User: The target is a DUF1987 domain-containing protein from a Bacteroidota bacterium.

Target sequence: MDVLRFDATEDLPYVMFDNSKGVFEIAKRSLPENAILFYEPLIEHVTEYLRTPKEETNVILHFDYISTSSTKQVMKMIMQFDELSKTKKVNLNWNYDIGDTDMLQTGSRLEKLTGMKFLFNEVRS

Starting antibody Fv: VH: DVKLQESGGGLVQPGGSLKLSCAASGFTIDKKMMSWVRQTPEKRLEWVAYIAPDEDDSYYPDTVKGRFTISRDNAKNTLYLQMNSLKEDTAMYYCARLRVMSIGSIGMDVWGAGTTVTVSS VL: DIQMTQSPSSLSASLGGKVTITCKASQDIYKQLAWYQHKPGKGPRLLIHYASTLHPGIPSRFSGSGSGRDYSFSISNLEPEDIATYYCLQTLDTLTFGGGTKLEIK

Predicted starting complex, target first:
Amino acid sequence: MDVLRFDATEDLPYVMFDNSKGVFEIAKRSLPENAILFYEPLIEHVTEYLRTPKEETNVILHFDYISTSSTKQVMKMIMQFDELSKTKKVNLNWNYDIGDTDMLQTGSRLEKLTGMKFLFNEVRS
Amino acid sequence: DVKLQESGGGLVQPGGSLKLSCAASGFTIDKKMMSWVRQTPEKRLEWVAYIAPDEDDSYYPDTVKGRFTISRDNAKNTLYLQMNSLKEDTAMYYCARLRVMSIGSIGMDVWGAGTTVTVSS
Amino acid sequence: DIQMTQSPSSLSASLGGKVTITCKASQDIYKQLAWYQHKPGKGPRLLIHYASTLHPGIPSRFSGSGSGRDYSFSISNLEPEDIATYYCLQTLDTLTFGGGTKLEIK
């Protein structure tokens, strides 16, 4: 399984997980009614990737909004990539829109809690 | 062999309570996604409870939220459904194991044979 | 909530024939859909997951297809043991079953 792709809806995020390229993107709004069930296939997709990872992995997290229950699941994925970063190059990008200080603070809190080094990118959109 | 067996069904009055059990054998329920599903008299299947791999998180549809509680006892390898304030809840109740299937989709791959709950006035 | 509309609600077919059952979702579900067989006195049986992937041990005369909102399930070379009720299940967000299809063989 090389590619997992969901288009964004009003409440579910855009997802583009491509194991063959080592690229993992989640964007827009994350408000699933059951965050654990929604994110379990994504977490398993990362688990499978980690069996034969690329030398360089690019993770892009770009939320307009993220619920508390989604944050718990995203943190599990960040911890997976943190473990990978001990042996391979991992670029974890926390992208936030210009002026979105709440999302910047969310990213800073997740960086501190996980111990993973983030690349913080302010983006125009 | 991987098996699930429900028990604890029966006849109960409206407003009453009942606790269902689901004994697992051939696998451990610790750190597994587990669920309860019911079949109504109209033969519709409805999900009624889900317990996450981490024991503290559980999820319910609005129809049972606040009335039903899913839990597990890892030492007994048993899943439970506490049902309170029973009303339009007559159904066959199944426990099931959920897992992420080999291509990243979710499936309920192991089910019990069910236990019947009848709520009658 | 994601709604699932399954049709038909019942059908009758001859041994050796073929039937097709459909499920339509209220939004795209990205093949996060499974098919189940249910017989009285037993728990449901997983047949197909990810819209088209046959679960291990399921005969190849069962098949599934679809994408987006529209999904189909077929049984070819019908056998007496196929008498059952069949359900789709969406698993993208929460868990929603279709209304079921009762299959009888004449």

Every structure and binding outcome here is computed rather than measured.

The first candidate has Y to F at position L:30, Q to S at L:32 and T to S at L:94, numbering sequentially along the heavy (H:), light (L:) and target (unprefixed) chains. What happens?

Expert: The trio is predicted to boost binding and becomes the parent. Without its hydroxyl, L:30 in CDR-L1 gives up a hydrogen bond to the target's D7 backbone, but still rests against F6 and D7 and adds T9. L:S32 grazes only F6, where glutamine also brushes L4 and P41, and L:S94 lets go of E33. No single mutation can take the credit.

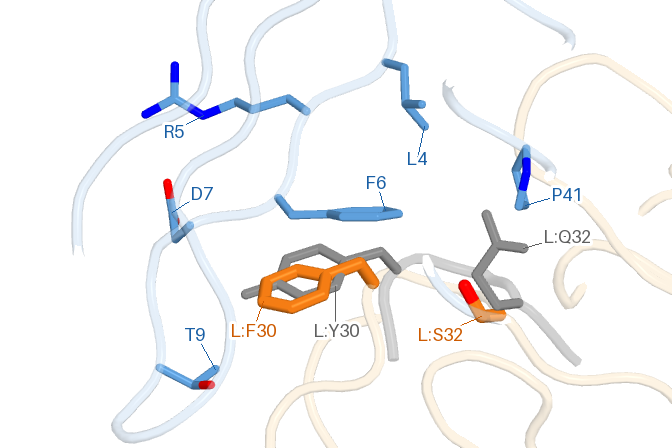
Y to F at L:30 and Q to S at L:32, with old side chains gray, new ones orange and target residues, including F6, D7 and T9, blue. Throughout, dashed lines are the polar contacts of just the one model drawn; some don't hold up in repeat predictions, and the text doesn't count them.

User: What about E to D at position H:55 with F to Y at L:30?

Expert: This is predicted to diminish binding, so the parent stays. Either acid at H:55 forms a salt bridge with K72. L:Y30 regains the D7 backbone bond but packs against F6 alone, and H:D57 leaves I36. Reduced packing may be the cost.

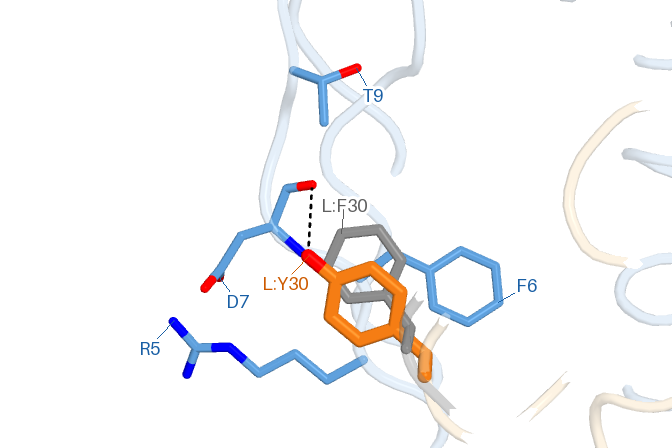
F to Y at L:30 beside target F6, D7 and T9.

User: And Y to F at position H:59 with S to V at L:94?

Expert: The pair is predicted to be neutral and is not kept. Either ring at H:59, in CDR-H2, lies against N34 and I36, suggesting the hydroxyl is dispensable. L:V94 reaches E33 with no evident gain.

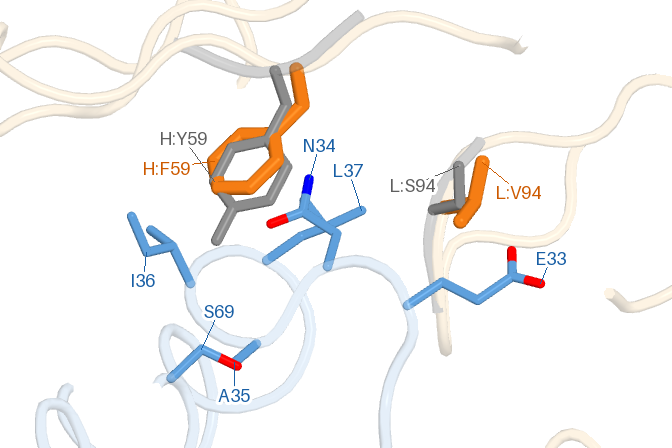
Y to F at H:59 and S to V at L:94 near target E33, N34 and I36.

User: How does Q to V at position L:27 fare with D to N at L:93?

Expert: It is predicted to be strongly deleterious, and the parent stands. L:V27 loses glutamine's faint touch on T9 and L12. In CDR-L3, L:N93 drops the charge yet keeps aspartate's packing against L12, P32 and E33 and its hydrogen bonds to the E33 and N34 backbone. These contacts do not explain so large a fall.

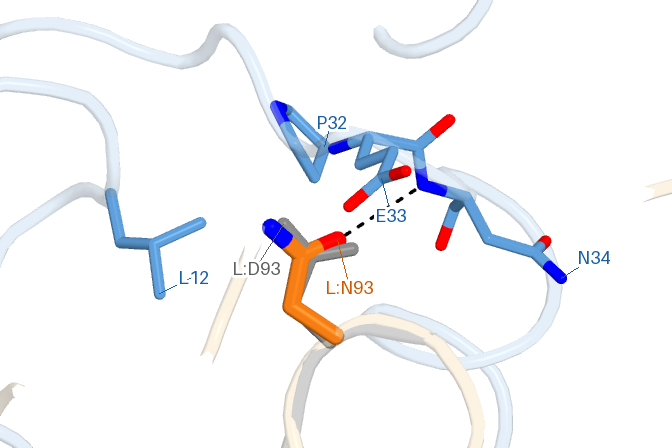
D to N at L:93 among target L12, P32, E33 and N34.

User: Next come D to E at position H:54, Y to W at H:59 and L to A at L:92.

Expert: Together they are predicted to diminish binding and are dropped. H:54 loses its salt bridge to K76, though H:D57 takes it over. H:W59 moves from I36 toward E33, bonding to its backbone. Alanine at L:92 is too short to match leucine's fit against F6, L12 and F38, and L:F30 also leaves F6. Uncovering that hydrophobic patch plausibly contributes.

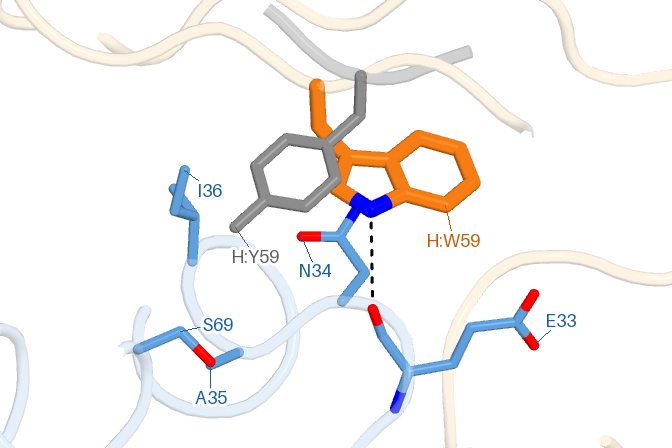
Y to W at H:59 with target E33, N34 and I36.

User: What follows from F to Q at position L:30 and T to V at L:91?

Expert: Predicted binding is essentially unchanged, as is the parent. L:Q30 stays against F6 and D7, exchanging the T9 contact for a D7 backbone bond, while H:Y50 gains a bond to N34. Neither residue at L:91 steadily engages the target. An aromatic ring at L:30 appears optional in this setting.

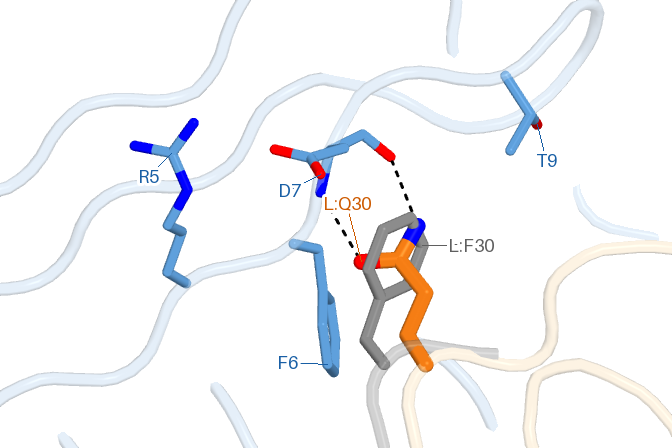
F to Q at L:30 next to target F6, D7 and T9.

User: Consider P to T at position H:53, F to Y at L:30 and Y to F at L:50.

Expert: That candidate is predicted to be deleterious and is set aside. H:53 still only brushes E40, and L:50 still sits against M1. L:Y30 trades T9 for the D7 backbone bond. Glutamine makes that trade in a neutral candidate, so the trade alone is an incomplete explanation.

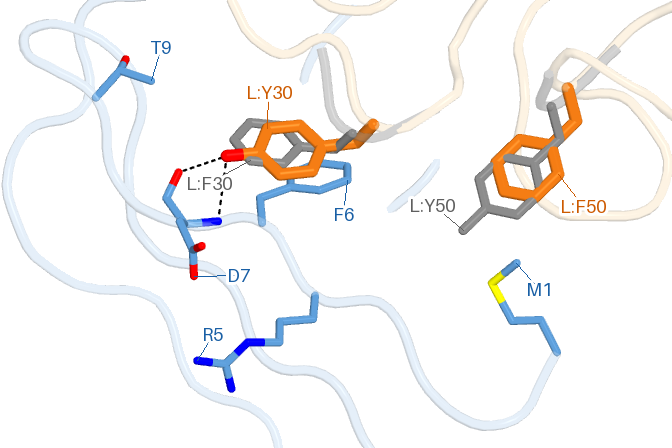
F to Y at L:30 and Y to F at L:50 with target M1, F6, D7 and T9.

User: What of D to E at position H:54, D to G at L:93 and S to D at L:94?

Expert: They are predicted to diminish binding sharply, so none carries forward. Glycine removes the L:93 side chain that grips the P32 to N34 loop, L:D94 merely skims N34, and H:E54 loses the K76 salt bridge. The antibody shifts, with H:I103 meeting L4 and F6 as L:L92 leaves F6. An acid one position along apparently cannot stand in for L:D93.

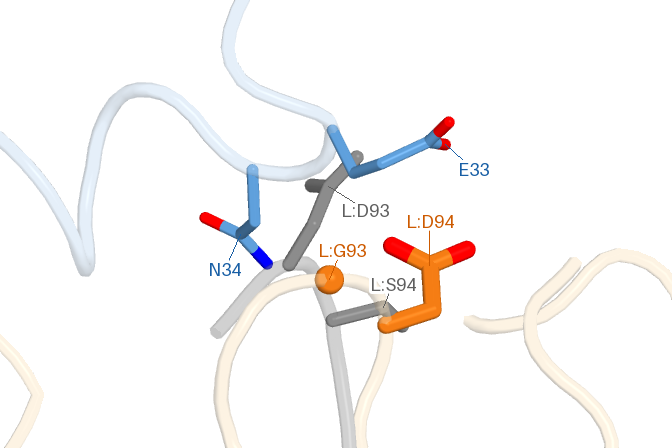
D to G at L:93 and S to D at L:94 near target E33 and N34, with the old binder overlaid on the new pose.

User: And D to G at position H:57 with S to W at L:94?

Expert: A strongly deleterious effect is predicted, and the parent remains. H:G57 loses both the I36 contact and a salt bridge to K72. Where serine hardly touches the target, L:W94 presses against E33 and N34 and hydrogen-bonds to E33. Its neighbor L:D93 loses L12, and H:Y50 moves from I36 to N34, so the bulky indole may disturb the local fit.

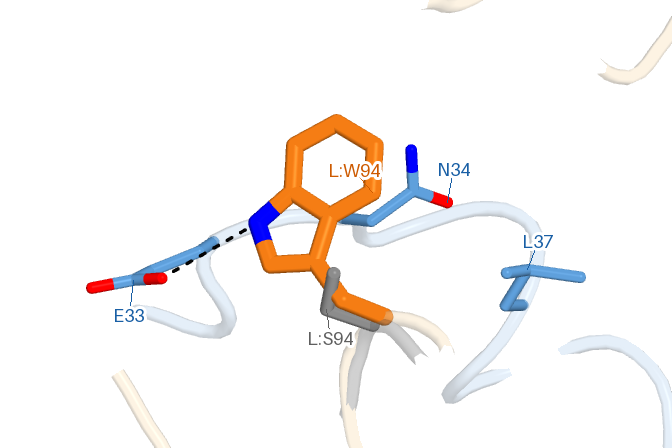
S to W at L:94 beside target E33, N34 and L37.

User: How about D to S at position H:57 with L to E at L:95?

Expert: These are predicted to be neutral and are not adopted. H:S57 loses the K72 bridge and most contact with I36, L:E95 loosens from L37, and H:Y50 picks up N34. Since those H:57 contacts seem expendable, the previous candidate's fall may owe more to tryptophan or to glycine's flexibility.

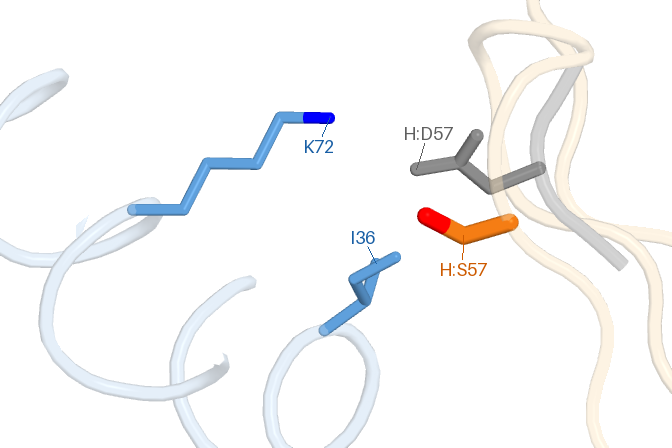
D to S at H:57 with target I36 and K72.

User: What do F to Y at position L:30 and S to Q at L:32 do?

Expert: Restoring these starting residues is predicted to diminish binding, so the parent holds. L:Y30 again bonds to the D7 backbone and misses T9, while L:Q32 adds only a glancing touch on L4. This suggests the CDR-L1 pair contributes to the first candidate's gain.

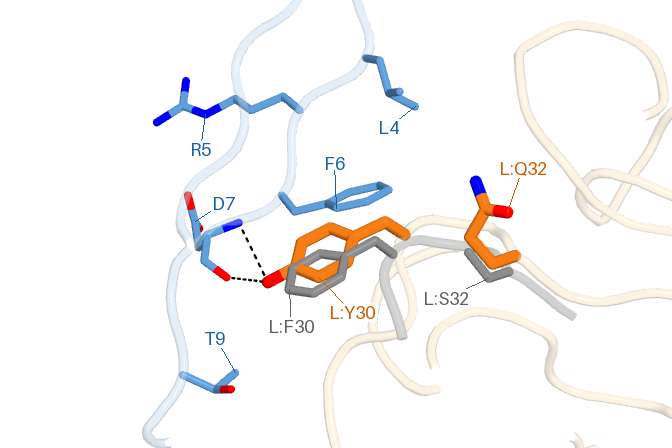
F to Y at L:30 and S to Q at L:32 near target L4, F6, D7 and T9.

User: What about M to I at position H:33 with I to L at H:106?

Expert: This pair is predicted to be beneficial and forms the new parent. H:I33 in CDR-H1 keeps E40 and adds L37, while H:L106 in CDR-H3 keeps L37 and P41 and adds E40. H:L98 also reaches L37, and H:Y50 hydrogen-bonds to N34. Both mutations stay hydrophobic, so a better shape match to this helical surface is the likely reason.

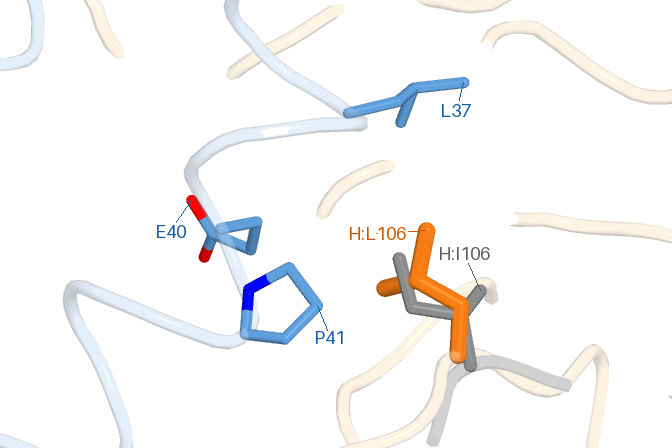
I to L at H:106 against target L37, E40 and P41.

User: And D to S at position H:30 with F to Y at L:30?

Expert: The combination is predicted to be deleterious and is discarded. H:30 has no lasting target contact either way. L:Y30 once more swaps T9 for the D7 backbone bond, and H:D57 slips off I36. Tyrosine is the likelier cause, though it is never changed alone.

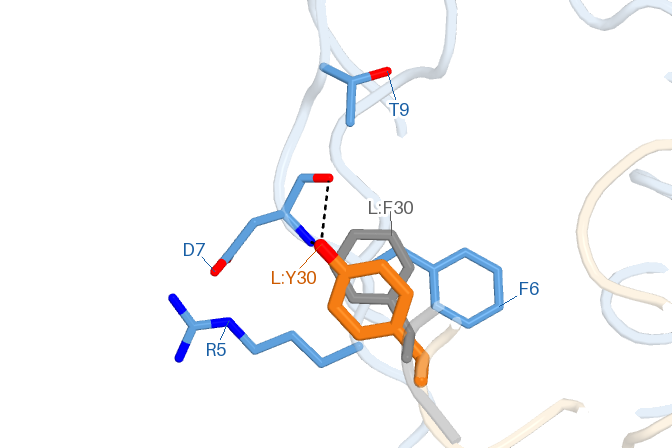
F to Y at L:30 alongside target F6, D7 and T9.

User: Take Y to S at position H:50 and Y to M at L:50.

Expert: The predicted effect is neutral, leaving the parent in place. H:S50 gives up its bond and packing with N34 and scarcely reaches L37. L:M50 leaves M1, and the bridge from H:D54 to K76 disappears. The contacts do not show why these losses are tolerated.

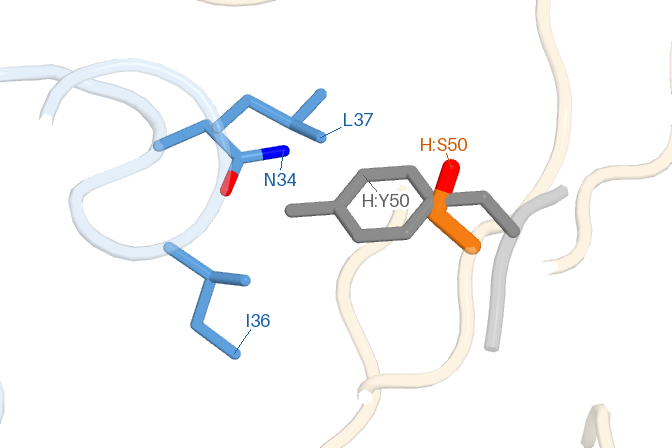
Y to S at H:50 near target N34, I36 and L37.

User: What happens with I to R at position H:33 and Y to F at H:59?

Expert: They are predicted to diminish binding, and neither is kept. H:R33 forms a salt bridge with E40 but abandons L37. H:F59 moves from I36 to N34, H:A52 loses I36, and H:Y50 loses N34. An added charge pair seemingly fails to repay the lost hydrophobic packing.

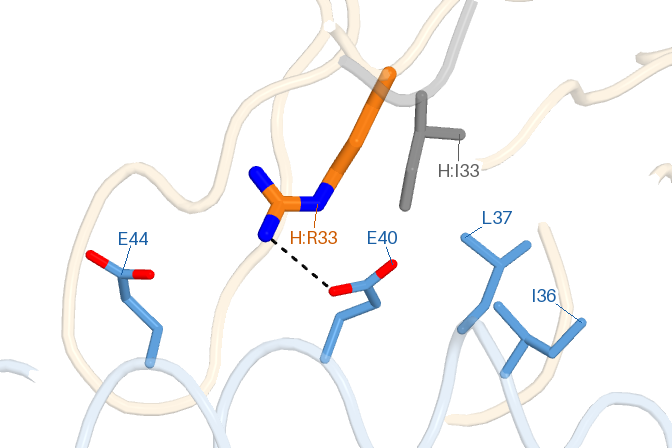
I to R at H:33 with target I36, L37, E40 and E44.

User: How do L to F at position H:106, Y to R at L:50 and D to L at L:93 fare?

Expert: This candidate is predicted to diminish binding greatly, so the parent is retained. H:F106 holds L37 but loses E40 and P41, and L:R50 leaves M1. L:L93 keeps L12 and bonds to N34 through its own backbone, but its side chain cannot make aspartate's hydrogen bonds. Both the helix and loop contacts suffer, and their shares cannot be separated.

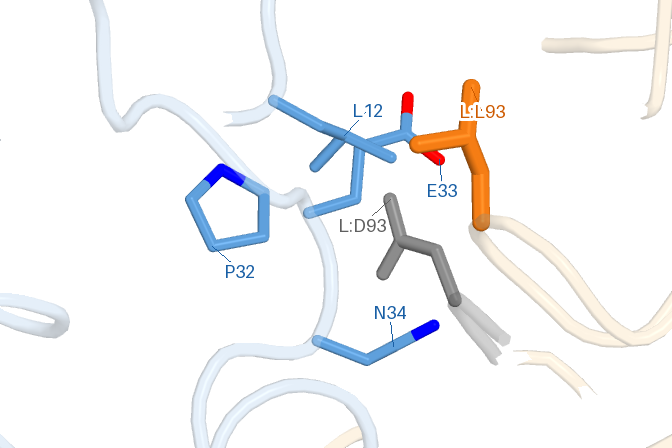
D to L at L:93 among target L12, P32, E33 and N34.

User: And Y to F at position H:50 with I to S at H:103?

Expert: The two are predicted to boost binding and are carried forward. H:F50 loses the N34 hydrogen bond but packs against I36 as well as N34 and L37, while H:D57 leaves I36. H:S103 sheds only a faint contact with M1. Broader nonpolar coverage may help, but serine at H:50 is tolerated earlier, so the gain could also come from H:103.

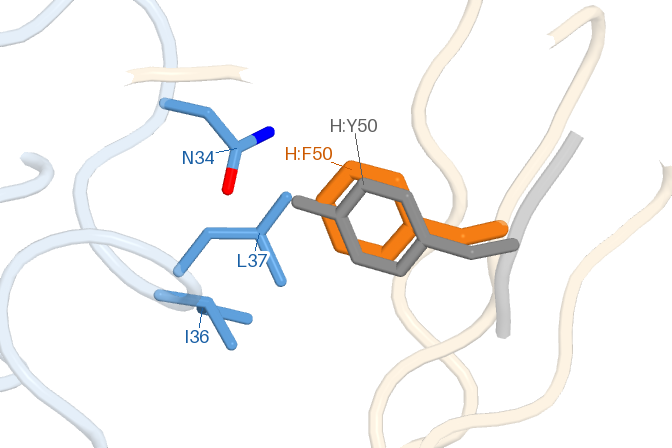
Y to F at H:50 against target N34, I36 and L37.

User: Which design is best overall?

Expert: That last candidate, whose mutations together are predicted to boost binding greatly over the start. It carries H:I33, H:F50, H:S103, H:L106, L:F30, L:S32 and L:S94.

Final sequence: VH: DVKLQESGGGLVQPGGSLKLSCAASGFTIDKKIMSWVRQTPEKRLEWVAFIAPDEDDSYYPDTVKGRFTISRDNAKNTLYLQMNSLKEDTAMYYCARLRVMSSGSLGMDVWGAGTTVTVSS VL: DIQMTQSPSSLSASLGGKVTITCKASQDIFKSLAWYQHKPGKGPRLLIHYASTLHPGIPSRFSGSGSGRDYSFSISNLEPEDIATYYCLQTLDSLTFGGGTKLEIK

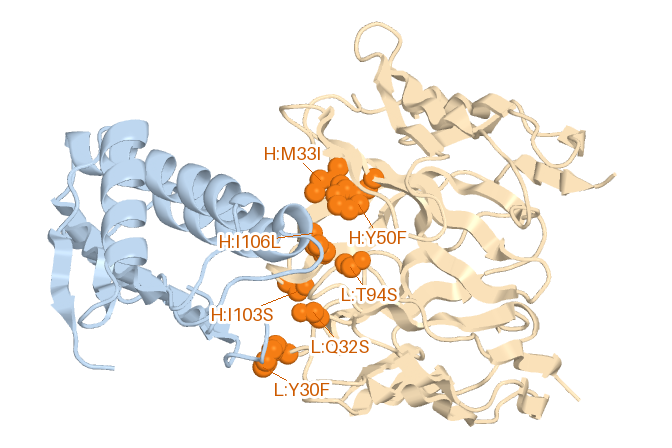
The final complex, with the target pale blue, the binder pale orange and side chains that differ from the start as orange spheres.

User: What does this target want from a binder?

Expert: The predictions favor well-fitted hydrophobic side chains over the target's helical stretch from I36 to E44. H:I33, H:F50, H:L98 and H:L106 gather around L37, flanked by H:Y59 on I36 and H:V100 on E40, P41 and E44. Around target F6 they favor leucine at L:92 and phenylalanine at L:30, where glutamine also seems tolerated. At the E33 and N34 backbone they favor aspartate at L:93, despite the nearby negative charge of E33, with a small residue beside it at L:94. Every candidate replacing that aspartate has far weaker predicted binding.

They disfavor candidates with tyrosine at L:30, alanine at L:92, tryptophan at L:94, arginine at H:33 or phenylalanine at H:106, although each comes with other mutations, so individual blame is an inference. Salt bridges to K72 and K76 appear dispensable, and trading hydrophobic packing for an extra polar contact brings no predicted gain.